# Mutating a minibinder against a Nudix hydrolase domain-containing protein

The target is a Nudix hydrolase domain-containing protein.

Target sequence: MQRRVNVRGIIINNKGEIFCQKLTANNSKGRNFWCTPGGGLEMGESLLDGLRREMIEETGIKPEIGKLLFIQQFAESGEQSAHSPNEQLEFFFLITNWQDYQHINLEQTSHGVEEVAECGFVDPKTTRILPSYLTEVDLDQLVNKLTEVPVLSEL

Starting binder: MILTIDELLDDMSSEELYALFATIFEGGPERVRRLRAEGRRAGDRAAVRRAVRARLRALLIEQGARR

The two are predicted to dock like this:
Amino acid sequence: MQRRVNVRGIIINNKGEIFCQKLTANNSKGRNFWCTPGGGLEMGESLLDGLRREMIEETGIKPEIGKLLFIQQFAESGEQSAHSPNEQLEFFFLITNWQDYQHINLEQTSHGVEEVAECGFVDPKTTRILPSYLTEVDLDQLVNKLTEVPVLSEL
Amino acid sequence: MILTIDELLDDMSSEELYALFATIFEGGPERVRRLRAEGRRAGDRAAVRRAVRARLRALLIEQGARR
């Protein structure tokens, strides 16, 4: 069984807020959570090439990619079965040029406006963010003090 | 639940591990093709696992060299 591989960017400003987005489809269903930008790898892409492409597509900004912070594994919820290759493996990288993300114009990202209802820096202490690890972890410890890559397992 | 990289990799099939290897290195698909052309065997899972583990740790360490 092969897993789908996704890459995500973690962008933290000088106030400890995390750049996140709220997708239009989830918002219309009353699913009030924020998530980090990123997406699935394409055939033949490395993790870093895929993250660069996804960040440019979703934000219009060339990311400065830093360290790998953590990995998450999970299965898609709902009607997926144990016989389906629906397991996800997501790699989360620090994005270090956070200043470039302060004033994103969704209208200039065209199709992003239809898919992203809202984006910006949110306070992880008061905001529902997925993965919830981002609201539970000490961000300074995550960014500056880890010597091993933690793997969040929901399997 | 929080796992280690070792625990993650130990639960992967060889096929999954080779696929991951292809994605974590620049030029990964060509690199995998070269490994297969060199006649790698099923026992080479351990070598691929070591390479994947080392790369994941390097992605943490190399990019975080400045503090």
């Amino acid at each position: 069984m092969q897993r789908r591989v996704n890459v995500r960017g973690i962008i933290i400003n000088n106030k400890g807020e995390i750049f996140c987005q709220k997708l239009t489809a989830n918002n219309s269903k009353g699913r009030n959570f924020w998530c980090t930008p990123g997406g699935g790898l394409e055939m033949g892409e490395s993790l870093l090439d895929g993250l660069r492409r996804e960040m440019i597509e979703e934000t219009g900004i060339k990311p400065e990619i830093g360290k790998l912070l953590f990995i998450q594994q999970f299965a898609e919820s709902g009607e997926q079965s144990a016989h389906s290759p629906n397991e996800q493996l997501e790699f989360f990288f620090l994005i270090t040029n956070w200043q470039d993300y302060q004033h994103i114009n969704l209208e200039q990202t065209s199709h992003g406006v239809e898919e992203v209802a809202e984006c910006g820096f949110v306070d992880p202490k008061t905001t529902r963010i997925l993965p919830s690890y981002l609201t539970e972890v000490d961000l300074d410890q995550l960014v500056n003090k880890l010597t091993e890559v933690p793997v969040l397992s929901e399997l | 639940m929080i796992l280690t990289i070792d625990e993650l990799l130990d639960d992967m099939s060889s096929e999954e591990l080779y696929a991951l290897f292809a994605t974590i290195f620049e030029g990964g698909p060509e690199r995998v093709r070269r490994l297969r052309a060199e006649g790698r065997r099923a026992g080479d899972r351990a070598a691929v696992r070591r390479a994947v583990r080392a790369r994941l740790r390097a992605l943490l360490i190399e990019q975080g060299a400045r503090r």

Every structure, and every gain or loss in binding described here, is a computational estimate rather than a measurement.

(1) Introduced into the starting binder, E16I and R57Y are a large setback for predicted binding. Glu16 in helix 2 and Arg57 in helix 4 form salt bridges with target Arg3 and Glu148, respectively. In the variant's shifted pose, Ile16 lies against target Arg4, Glu87 and Leu89, while Tyr57 finds no lasting partner. The new packing apparently cannot replace the charge pairs and backbone hydrogen bonds that disappear. The starting binder remains the template, the best design so far, on which each variant is built.

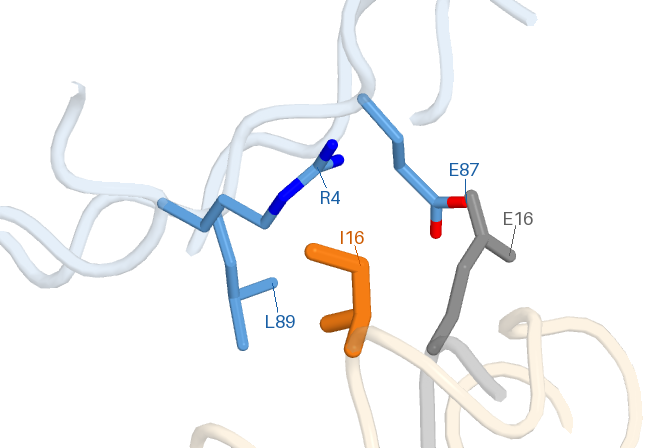
E16I near target Arg4, Glu87 and Leu89, with the old binder overlaid on the new pose, the old side chain gray, the new one orange and target residues blue. These views use one predicted model apiece and draw its polar contacts as dashes; the text follows the consensus of the predictions, so the two can differ.

(2) The binder receives L3E and L20I. The predicted outcome is a steep decline in binding. Leu3, in the binder's strand, pairs with the backbone of target Val151 and rests against it and Ser153, while Leu20 in helix 2 meets target Phe91. The variant has no reliable pose. Burying a charge beside a valine is plausibly costly, though L20I may contribute.

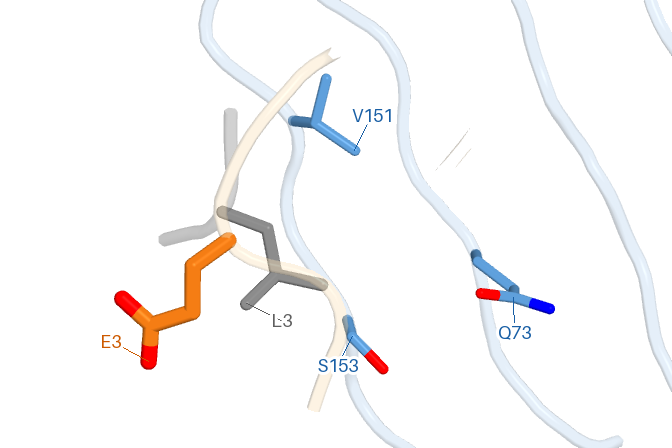
L3E beside target Gln73, Val151 and Ser153.

(3) According to the prediction, I5D and E16K make the binder much worse at holding the target. No convincing complex emerges, so any explanation rests on the template. Aspartate puts a charge where Ile5 in helix 1 covers target Val149, and lysine probably turns the attraction to target Arg3 into repulsion.

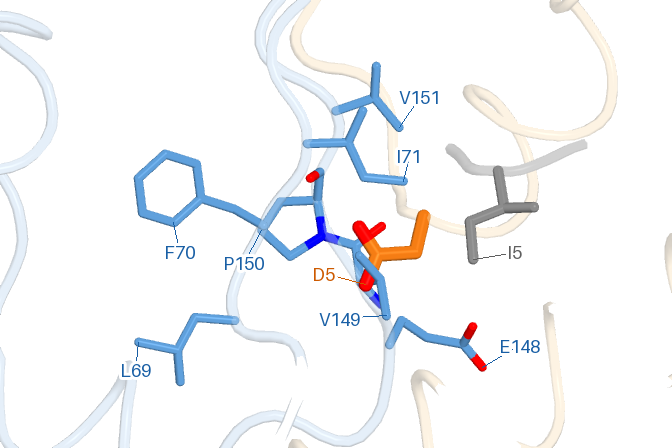
I5D, overlaid on the template's pose, near target Ile71, Val149 and Val151.

(4) In this binder, T4S and L59I are a major setback for computed binding. Loop residue Thr4 only grazes target Val151, but Leu59 in helix 4 nestles against target Leu68 and Phe93 and shares a backbone hydrogen bond with the former. The variant cannot be placed with confidence. Isoleucine branches closer to the backbone and may fit poorly, although neither mutation is tested alone.

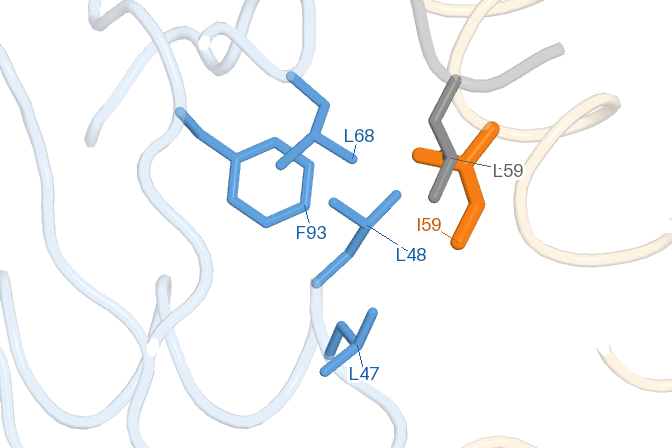
L59I among target Leu47, Leu48, Leu68 and Phe93.

(5) The mutations I2K and E26H are made, and predicted binding falls sharply. The strand's Ile2 lies on target Pro150 and Leu152, whereas loop residue Glu26 hardly reaches target Ser46. The variant's pose is uncertain, but a charged lysine seems ill suited to that nonpolar patch.

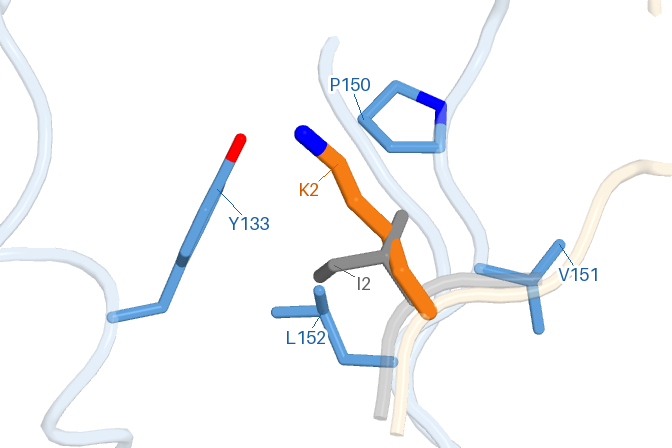
I2K beside target Tyr133, Pro150 and Leu152.

(6) The prediction is that I2W and A19L weaken the binder's hold. Trp2 keeps isoleucine's partners and adds target Tyr133 and Val151. In helix 2, Leu19 loses alanine's faint contact with target Gln2. These contacts do not clearly explain the decline, and touching more of the target is evidently no guarantee of a gain.

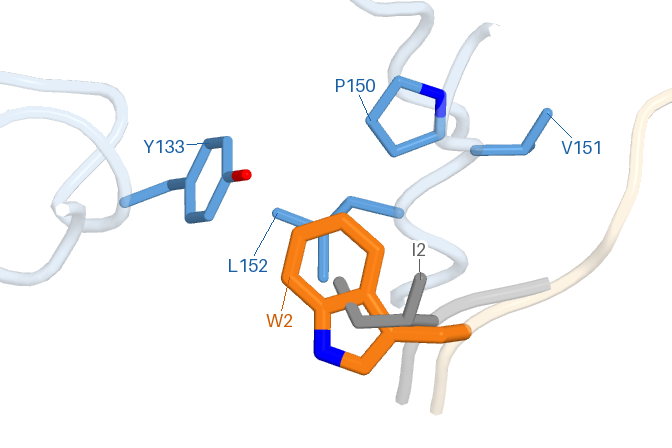
I2W with target Tyr133, Pro150, Val151 and Leu152.

(7) Introduced together, A19S and Q63E are an improvement for predicted binding. Ser19, like alanine, only brushes target Gln2. Glu63 in helix 4 stays loosely against target Gly66 and Lys67 and now approaches Ile65 too, while binder Val32 gains contact with target Gly44. A negative charge near the lysine may help, but such light contacts settle little. This variant becomes the template.

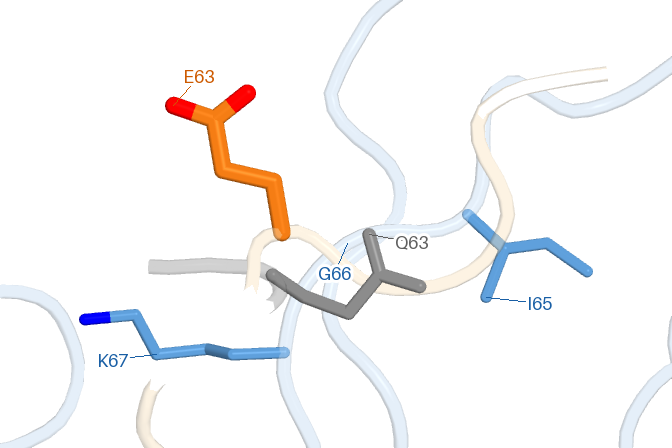
Q63E beside target Ile65, Gly66 and Lys67.

(8) The new template receives R31E and E62R. The computed outcome is a decline in binding. Position 31 in helix 3 has no stable target contact before or after. Unlike the glutamate it replaces, Arg62 in helix 4 hydrogen-bonds to the backbone of target Ile65, Gly66 and Lys67. Binder Val32 leaves target Gly44, but why the new bonds bring no net benefit is unclear.

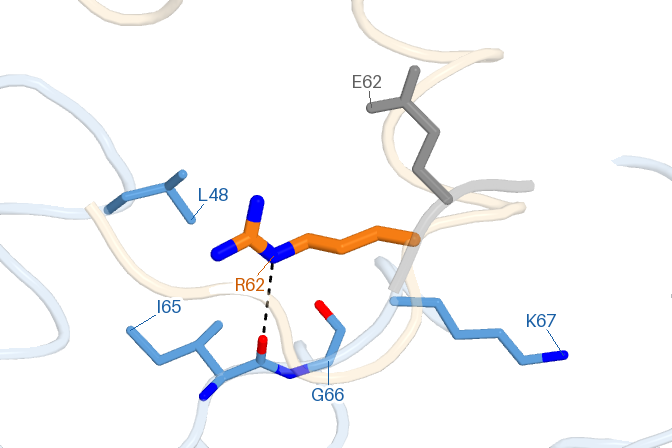
E62R near target Leu48, Ile65, Gly66 and Lys67.

(9) As modelled, I2L and E15N make the binder worse at holding the target. Leu2 keeps target Leu152 but trades Pro150 for Tyr133. In helix 2, Glu15 hydrogen-bonds to target Gln2, and the shorter Asn15 loses that contact. Either the altered shape on the strand or the missing bond could be responsible.

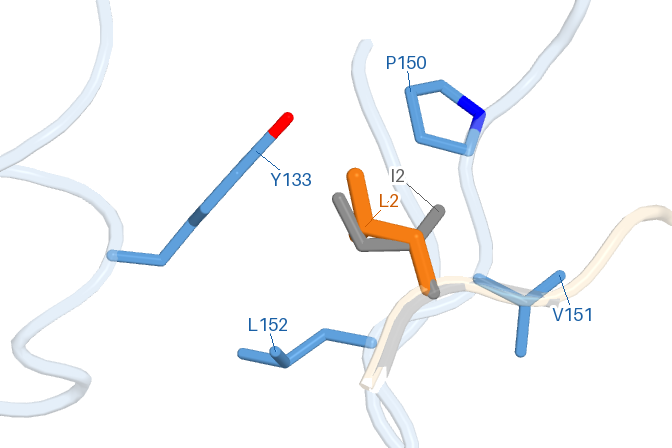
I2L with target Tyr133, Pro150 and Leu152.

(10) Placed in the template, G28Y and G64Q are a severe setback for predicted binding. Gly28 in helix 3 skims target Gly44 and Asp49, whereas Tyr28 holds no contact. Position 64 in helix 4 stays only marginally in touch around target Lys67. Elsewhere, binder Thr23 loses its backbone hydrogen bond to target Leu47. The glycines may permit a close approach or backbone shape that larger residues disturb.

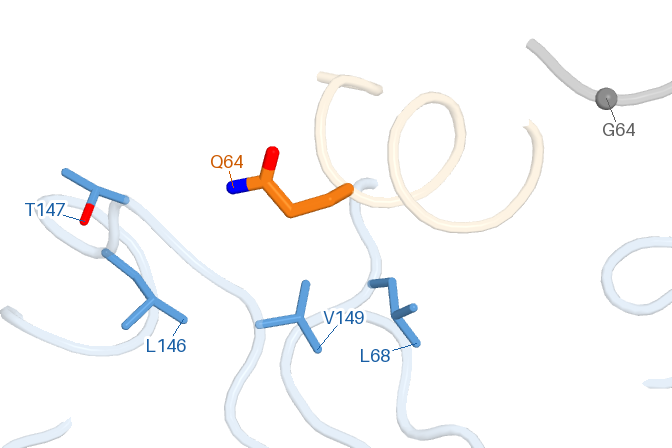
G64Q, with the old binder overlaid on the new pose, near target Leu68, Leu146, Thr147 and Val149.

(11) The binder takes on I5S and E15L, and expected binding drops steeply. Ser5 scarcely reaches target Val149, which isoleucine covers, and Leu15 cannot make glutamate's hydrogen bond to target Gln2. The pose also shifts. Together with variants 3 and 9, this suggests that position 5 needs hydrophobic bulk and position 15 benefits from a long polar side chain.

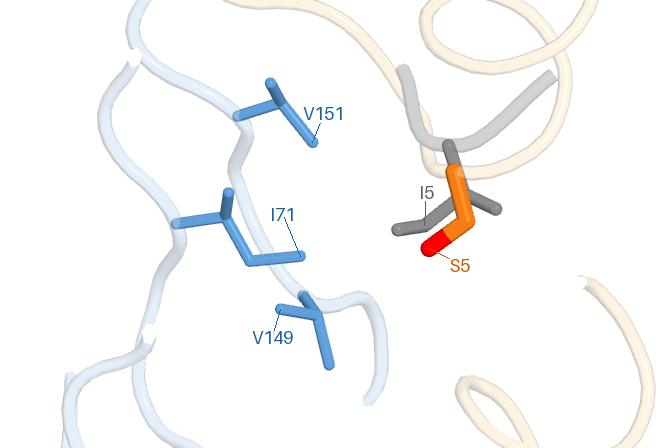
I5S beside target Ile71, Val149 and Val151.

(12) According to the prediction, L3W and R55F greatly weaken the binder's hold. Trp3 preserves leucine's backbone pairing and its contacts with target Val151 and Ser153. In helix 4, Phe55 grazes target Leu47 where arginine grazes Leu48. Farther away, binder Thr23 loses target Leu41 and Leu47, so the aromatic rings may unsettle how the rest of the binder sits.

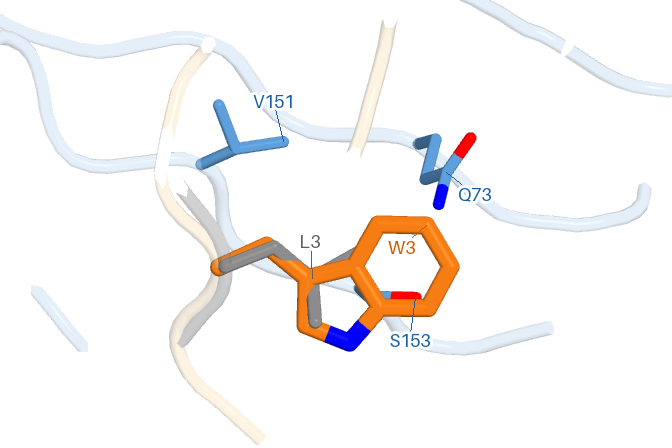
L3W with target Gln73, Val151 and Ser153.

(13) Introduced into the template, M1G and L60E are a large setback for modelled binding. Gly1 retains the strand's backbone hydrogen bond to target Ser153, which requires no side chain. Leu60 in helix 4 spans target Leu146 through Val149, but Glu60 keeps only the valine. Lost packing and repulsion from target Glu148 are plausible causes, though M1G cannot be excluded.

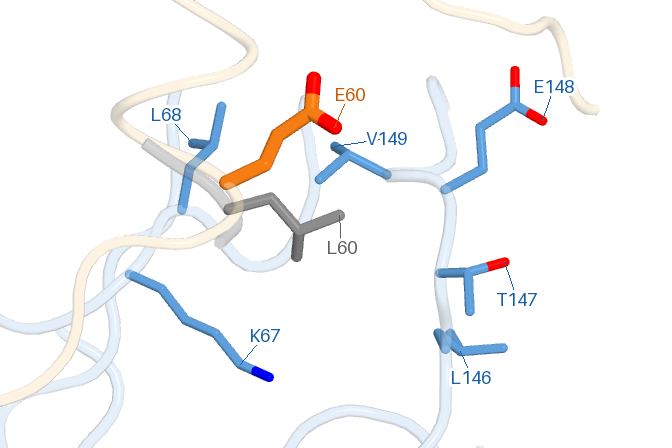
L60E near target Leu146, Thr147, Glu148 and Val149.

(14) The mutations L3D and L56Q are made. The predicted outcome is a sharp decline in binding. Leu3 against target Val151 and helix 4's Leu56 against target Phe91 both give way to polar residues, and no trustworthy pose remains. Polar groups pay a price for leaving water, and these nonpolar partners probably offer little in return.

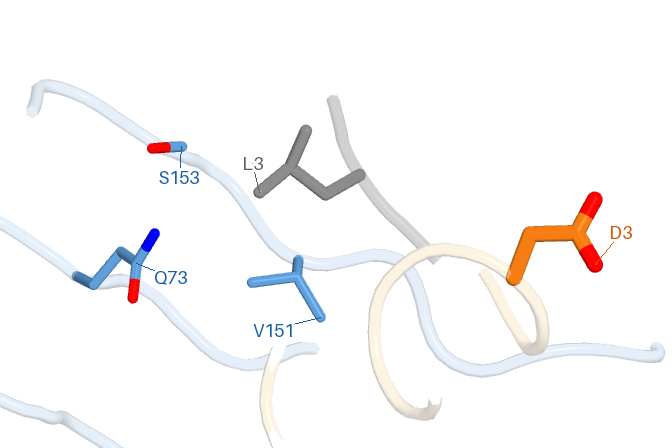
L3D, overlaid on the template's pose, beside target Gln73, Val151 and Ser153.

(15) By the prediction, E26S and A46G make the binder better at holding the target. Glu26 leans on target Leu48 in the template, whereas Ser26 just brushes target Gly44. Position 46 in helix 4 has no persistent contact either way. The pose shifts: binder Leu20 moves from target Phe91 to Leu89, and binder Thr23 gains target Val5 while losing its bond to Leu47. The benefit may come from this reseating, which cannot be assigned to either mutation. This variant becomes the template.

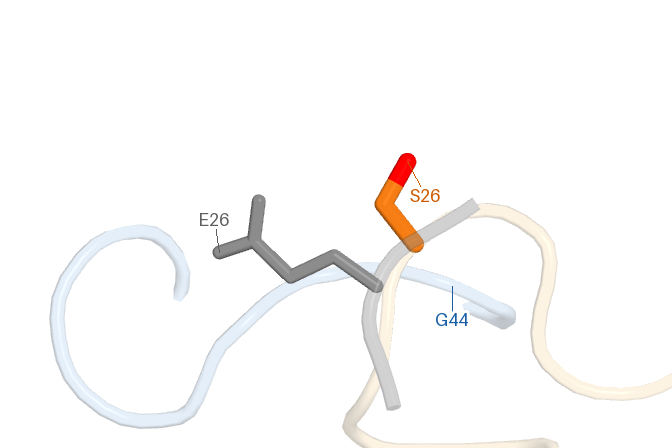
E26S near target Gly44, with the old binder overlaid on the new pose.

(16) In this template, L8I and L20Y are a major setback for predicted binding. Leu8 in helix 1 fits among target Ile71, Leu89 and Val151, and binder Leu20 shares target Leu89. The variant yields no dependable pose. As in variant 2, a leucine at position 20 is lost, hinting that this hydrophobic cluster is sensitive to shape. The template is kept.

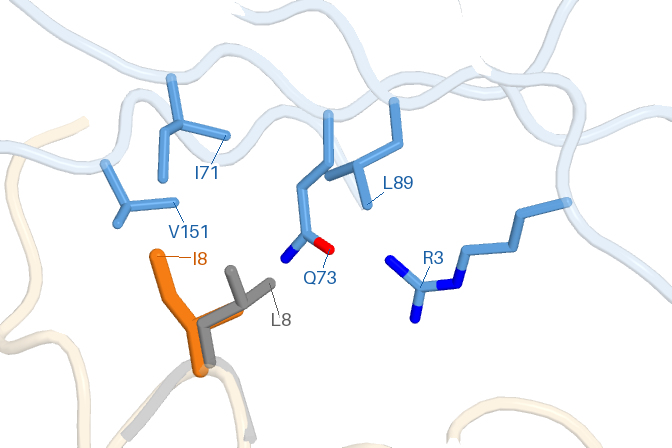
L8I, overlaid on the template's pose, among target Ile71, Leu89 and Val151.

The best design is variant 15, which carries A19S, E26S, A46G and Q63E. It is predicted to bind far better than the starting binder, and its interface is modelled with confidence.

Final binder: MILTIDELLDDMSSEELYSLFATIFSGGPERVRRLRAEGRRAGDRGAVRRAVRARLRALLIEEGARR

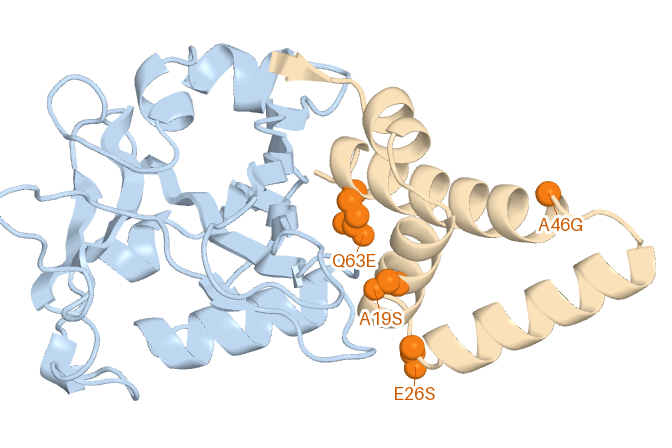
The final complex, with the target pale blue, the binder pale orange and side chains that differ from the start as orange spheres.

Against this target, the predictions favor a short binder strand whose backbone pairs with target Val151 and Ser153, supported by aliphatic side chains. Binder Ile2 covers target Pro150 and Leu152, while binder Leu3, Ile5, Leu8 and Leu20 cover the surface formed by target Ile71, Leu89, Val149 and Val151. In the final pose, binder Ile24 also meets target Leu41 and Leu47, and binder Leu60 meets target Phe91.

Around that core, the predictions favor polar residues. Binder Glu16 forms a salt bridge with target Arg3, despite the nearby like charge of target Glu87, and binder Ser19 rests on target Gln2. Binder Thr23 makes backbone hydrogen bonds with target Gly44 and Glu45, as binder Glu63 does with target Leu68.

The predictions disfavor charged or polar replacements in the hydrophobic core, larger aromatic rings there, and even swaps between leucine and isoleucine. Because the mutations come in pairs, each single-position lesson is an inference, but the favored designs keep the core residues and change those that begin with little or no target contact.